The binder covers a strand of its target, a CENP-V/GFA domain-containing protein from Gammaproteobacteria, together with the short helical turns at either end and parts of neighbouring strands. All structures here are computed, and each reported effect rests on a prediction of the interface, with nothing measured.

Target sequence: MVTGSCICNTIEFEVAGDDFEVVQCHCSKCRRITGSTADAMIVVPRNTLTWIKGLESISTYKSENGGGRSFCGNCGGPLPNEDGDVYWVPAGILNGDYKATVKAHIYVGSKLPWEEIGGSAPQYEENVT

Starting binder: GKKMKEYVVRITFEEKYMKEASKLHEILRKRFKNSYGSSLQKENGMATIEYFPKSELSAEEVKKVVEEIIKEKKLKGLKVEVEEQ

This is the structural model for those sequences.
Amino acid sequence: MVTGSCICNTIEFEVAGDDFEVVQCHCSKCRRITGSTADAMIVVPRNTLTWIKGLESISTYKSENGGGRSFCGNCGGPLPNEDGDVYWVPAGILNGDYKATVKAHIYVGSKLPWEEIGGSAPQYEENVT
Amino acid sequence: GKKMKEYVVRITFEEKYMKEASKLHEILRKRFKNSYGSSLQKENGMATIEYFPKSELSAEEVKKVVEEIIKEKKLKGLKVEVEEQ
């Protein structure tokens, strides 16, 4: 089990497993929602993520074109967002030592021009599908 | 032995009862061992929490456990449904 939380620790969750795959999305919406160069997301099955406490403090934004994000209503910290049969987990909020491999960079055609994408993971102009 | 069955426990409530629903969910997570998964959906002033316990109990027995907790903890405003998956 790997745990995670928002900055203020009002909201805590746990995920089964200790070895995860990361997708980094460089699209403009992902850059805006994170305020960063990309959104680094871990995808886990819905049945492997359990909220430990603070469900009442979760806020969710959903755009008209789909896509959404969950965050702590107290501190604004990003949280796992439920999407069908999976959760998209912000990779930076998991605690402790766990293994992660970057599987892909997607929407790299929309990356910031000053960003240099490191590593050897495949880069895609759009989604991998 | 008896086979573990998989359930959805669905708690539906007006958003003003979010603290009561969150408390029930925290209790259920501790009651049902080796059970993982949570969902929270909000729409039009209503909310739904789903929990996915595994148990040898029947659906009616699982529902009774949940209702007994609601009664014991005096949790208001929560509607509970239990479905086998």

At the start, the binder's first helix lies over target residues T50 to E56, and its second strand pairs with the target's backbone at L49. Each variant is built on the incumbent, the best design so far, and compared with it.

The R29K, L40R, F52W variant shows greatly reduced predicted binding. In the incumbent, R29 forms a salt bridge with target E14, L40 rests on target L55 and I58, and F52 grazes target R46. The variant has no reliable placement. A charge on the hydrophobic patch is a plausible cause, though the replacements cannot be separated.

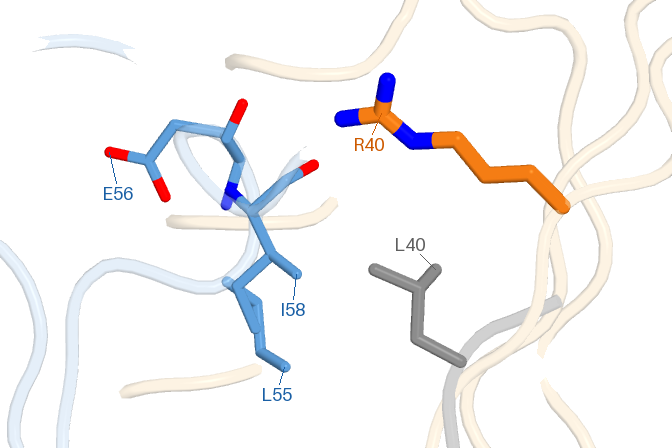
L40R, laid onto the incumbent's pose beside target L55, E56 and I58, with the old side chain gray, the new one orange and target residues blue. Only one of the repeated predictions is pictured each time, with dashes for its possible hydrogen bonds; only those that persist from model to model count as bonds in the text.

With M18I, Y36I and S38P, the binder likely ranks far below the incumbent. Binder M18 and Y36 touch target E56 and M1, while S38 makes the backbone pairing with target L49. No convincing complex emerges. Proline lacks an amide hydrogen and may disrupt the pairing, but it is not tested alone.

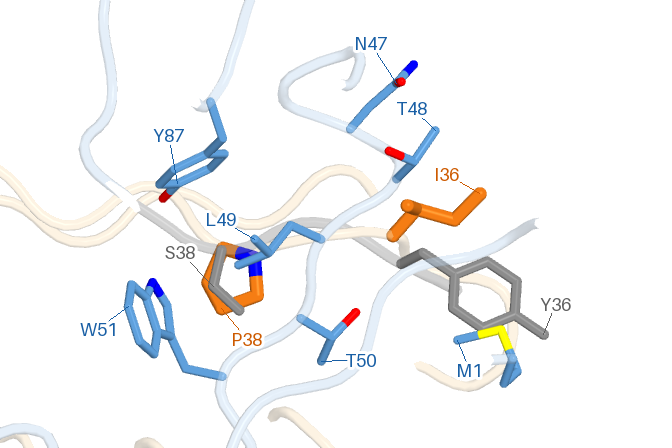
S38P and Y36I with target M1, N47 to W51 and Y87.

The predicted affinity of the R29E variant comes out far behind the incumbent's. Arginine pairs with target E14 and lies across T50 and I52; with glutamate, the binder finds no dependable position. Swapping a salt bridge for two facing negative charges probably explains the loss.

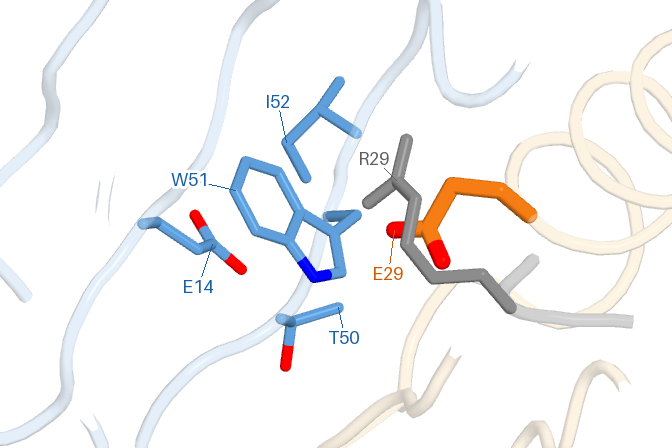
R29E with target E14, T50, W51 and I52.

I49M versus the incumbent: weaker, as modelled. Binder I49, on the third strand, only brushes target L55, yet the methionine variant cannot be placed with certainty. So faint a contact does not explain the result.

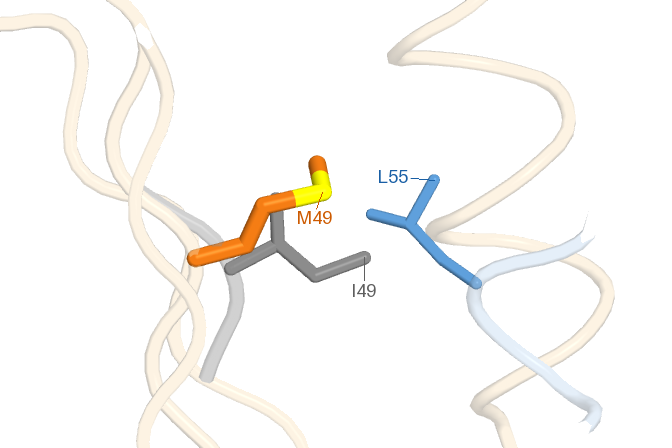
I49M with target L55.

The S38M variant shows essentially unchanged predicted binding. Methionine keeps the backbone hydrogen bonds to target L49 and Y87 and lies against T50 and W51. Serine's bond to the W51 backbone goes, and binder H25 picks one up. The main chain seems to matter most at this position. The starting design stays.

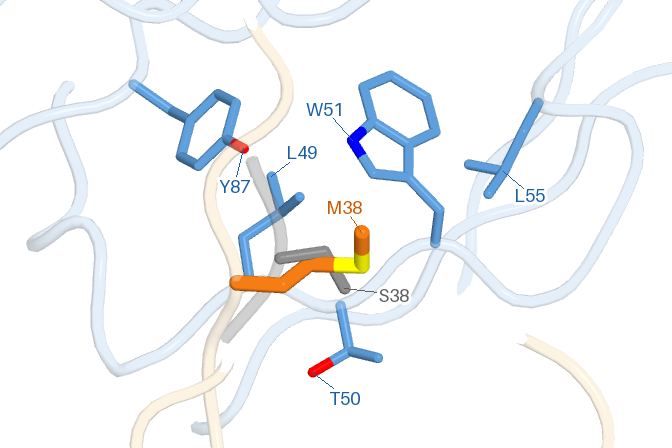
S38M with target L49, T50, W51, L55 and Y87.

With K19M, L40F and K42V, the binder likely ranks below the incumbent. The original residues respectively touch target E56, cover L55 and I58, and hydrogen-bond to the I58 backbone. The variant's position is uncertain. Phenylalanine may be too bulky, or valine too short to reach the backbone.

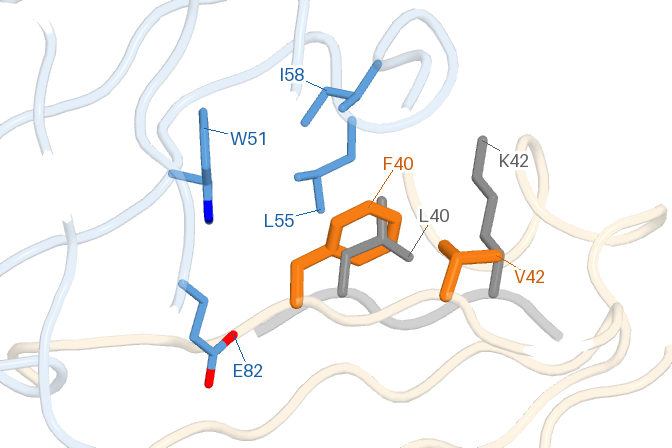
L40F and K42V with target W51, L55, I58 and E82.

The computed affinity of the Y36T variant comes out about even with the incumbent's. Tyrosine leans on target M1, whereas threonine just skims N47 and T50, and binder S38 stops packing against target W51. The ring appears dispensable, but the replacement is not adopted.

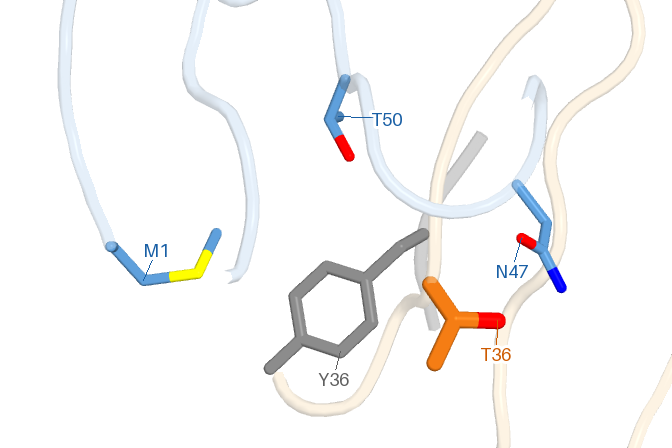
Y36T with target M1, N47 and T50.

H25Y, Q41K and T48Q versus the incumbent: predicted to be much stronger. Like histidine, binder Y25 sits on target W51 and L55, and it adds a hydrogen bond to the W51 backbone. Binder S38 shifts its packing from W51 to T50. At binder position 41, faint contacts with target K62 and E82 give way to a like charge near R46, while position 48 has no lasting contact before or after. Tyrosine's longer reach is the most plausible benefit, though it is not isolated. All three replacements enter the incumbent.

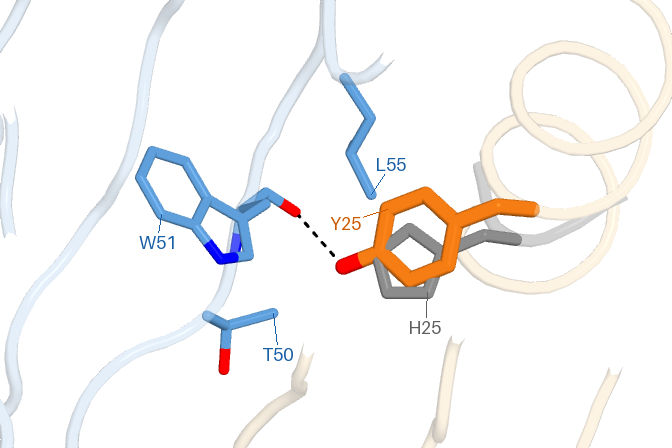
H25Y with target T50, W51 and L55.

The K19M, G37P, K41V variant shows sharply reduced predicted binding. Binder K19 touches target E56, the G37 backbone hydrogen-bonds to T50, and K41 sits near R46. No trustworthy arrangement remains. Proline could distort the pairing strand, although either lost lysine may contribute.

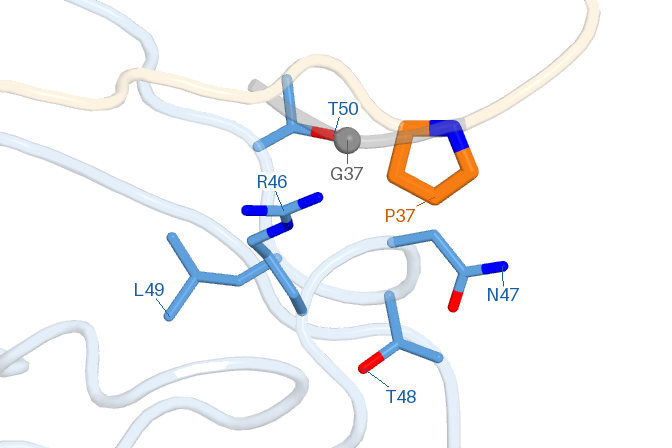
G37P with target R46 to T50.

With E26S, S39N and K42E, the binder likely ranks far below the incumbent. Binder E26 lies on target K53 and bonds to the G54 backbone, S39 bonds to E82, and K42 to the I58 backbone. The modelled complex becomes unreliable. Among several possible causes, glutamate cannot donate the hydrogen bond that lysine supplies.

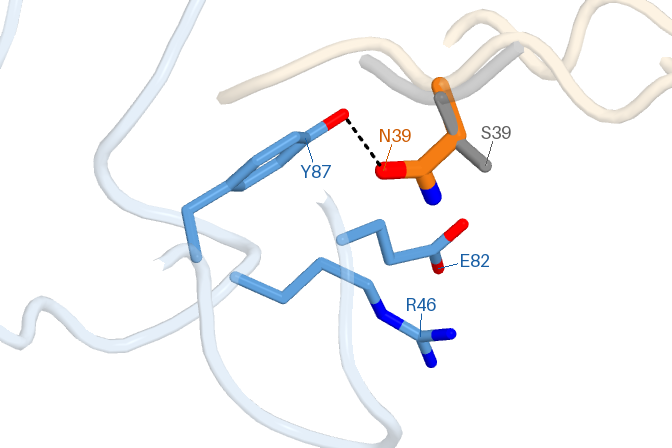
S39N with target R46, E82 and Y87.

The expected affinity of the E26F, Y36S, S39L variant falls far behind the incumbent's. Binder Y36 now only grazes target N47, so suspicion falls on the other two replacements, whose hydrophobic side chains cannot reproduce the bonds to target G54 and E82. With no credible pose for the variant, this remains an inference.

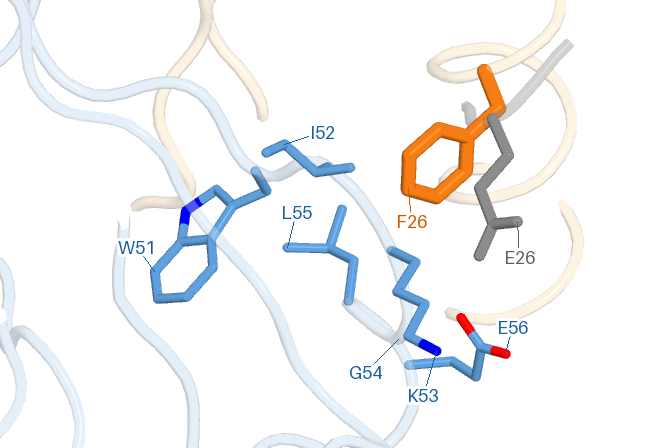
E26F with target W51 to E56.

M18F, Y36H and K42R versus the incumbent: computed to be weaker. Binder F18 adds target L55 to methionine's contact with E56, H36 rests on M1 where tyrosine brushed N47, and R42 bonds to the E56 backbone as well as that of I58. However, binder K19 and S22 stop packing on E56, and E26 loses its bond to G54. The local gains may come at the cost of the helix's fit.

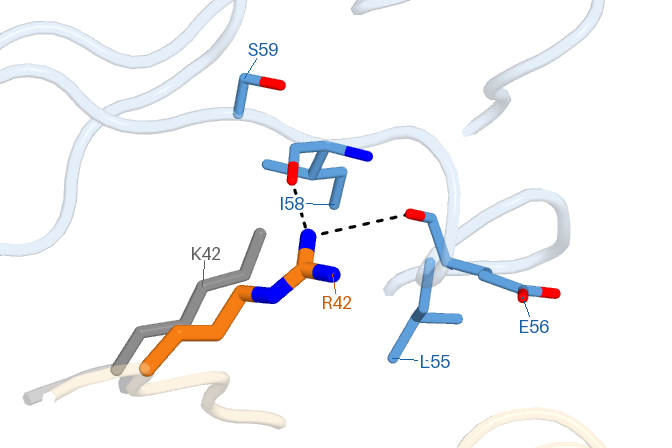
K42R with target L55, E56, I58 and S59.

The R29Y variant shows improved predicted binding. Arginine's salt bridge to target E14 becomes a hydrogen bond, and packing extends from I52 to include E14 and T50. Binder G37 gains a backbone bond with target N47, while S39 loses its bond to E82. The site apparently needs no positive charge when a ring covers it and a hydroxyl satisfies the glutamate. R29Y is carried forward.

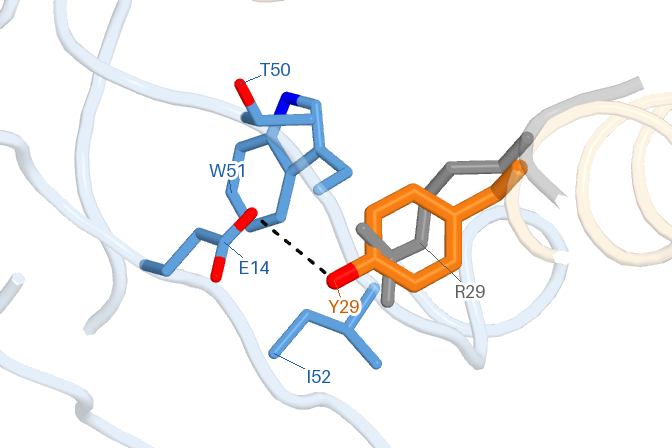
R29Y with target E14, T50, W51 and I52.

With Y25T, E26Y and Y36Q, the binder likely ranks far below the incumbent. Binder T25 scarcely reaches target W51, giving up tyrosine's hydrogen bond and its cover of W51 and L55. Y26 lies on target I52 and K53 without glutamate's bond to G54, and Q36 loosens the contact with N47. Binder S22 and L40 also lose packing on E56 and L55. The missing ring at position 25 is probably a major part of the cost.

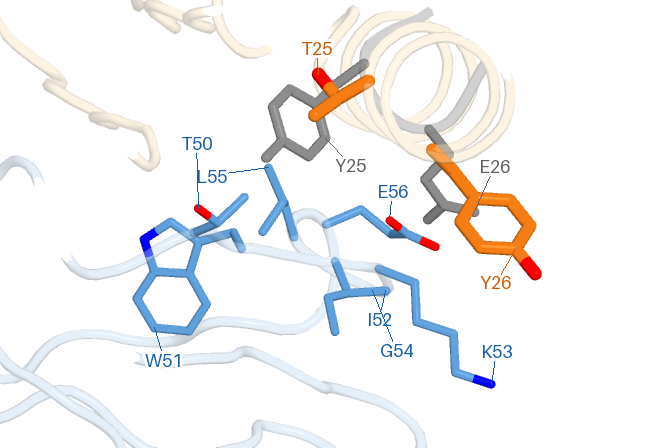
E26Y and Y25T with target T50 to E56.

The predicted affinity of the P53F variant comes out ahead of the incumbent's. Neither residue at this third-strand position keeps contact with the target. Elsewhere, binder S35 gains a hydrogen bond and packing with target T50, L40 settles on I58, and G37 loses its bond with N47. The effect seems indirect, perhaps through the shape of the binder's sheet. P53F joins the incumbent.

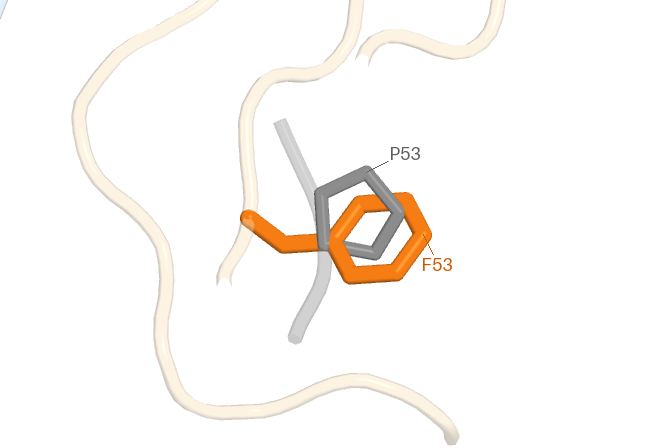
P53F, with no target residue close enough to be drawn.

Y36M versus the incumbent: about equivalent in the prediction. Tyrosine skims target N47 and T50, and methionine only N47. As with threonine, little seems to depend on this side chain, and the incumbent stands.

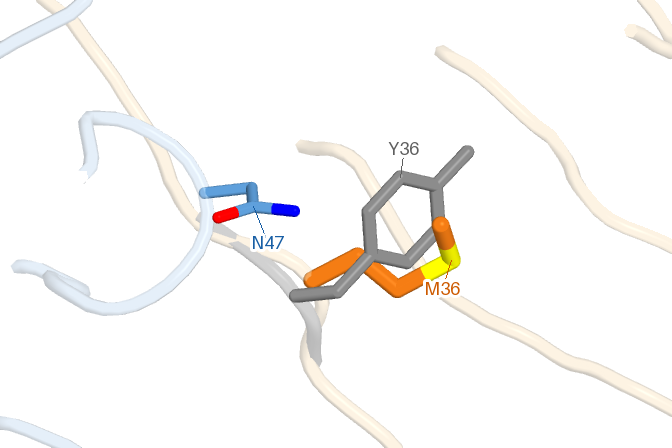
Y36M with target N47.

The best design overall carries H25Y, R29Y, Q41K, T48Q and P53F. It is predicted to bind far better than the start, with a confidently modelled interface in which binder K41 forms a salt bridge with target E82.

Final binder: GKKMKEYVVRITFEEKYMKEASKLYEILYKRFKNSYGSSLKKENGMAQIEYFFKSELSAEEVKKVVEEIIKEKKLKGLKVEVEEQ

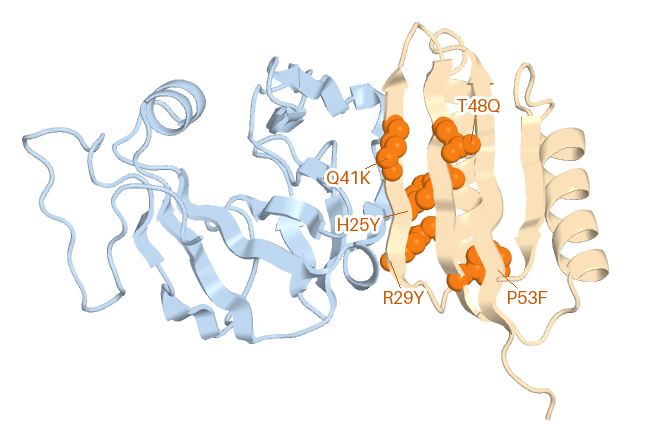
The final complex, with the target pale blue, the binder pale orange and the side chains that differ from the start as orange spheres.

For this target, the predictions favor a helix presenting aromatic side chains that also donate hydrogen bonds: tyrosine at binder position 25, over target W51 and L55, and at 29, against target E14, T50 and I52. Beside it, they favor an intact strand whose backbone at binder positions 37 and 38 bonds to target L49, T50 and Y87. The best design also keeps leucine at 40 on target L55 and I58, E26 and K42 bonded to the target's backbone, and M18, K19 and S22 around target E56, although none of these is tested singly. Binder position 36 tolerates threonine or methionine, 38 tolerates methionine, and phenylalanine is preferred to proline at 53 despite lying off the interface.

The predictions disfavor a negative charge at binder position 29 and methionine at 49. On weaker evidence from combined replacements, they also argue against proline at 37 or 38, a small residue at 25, arginine or phenylalanine at 40, and giving up the hydrogen bonds made from 26 and 42.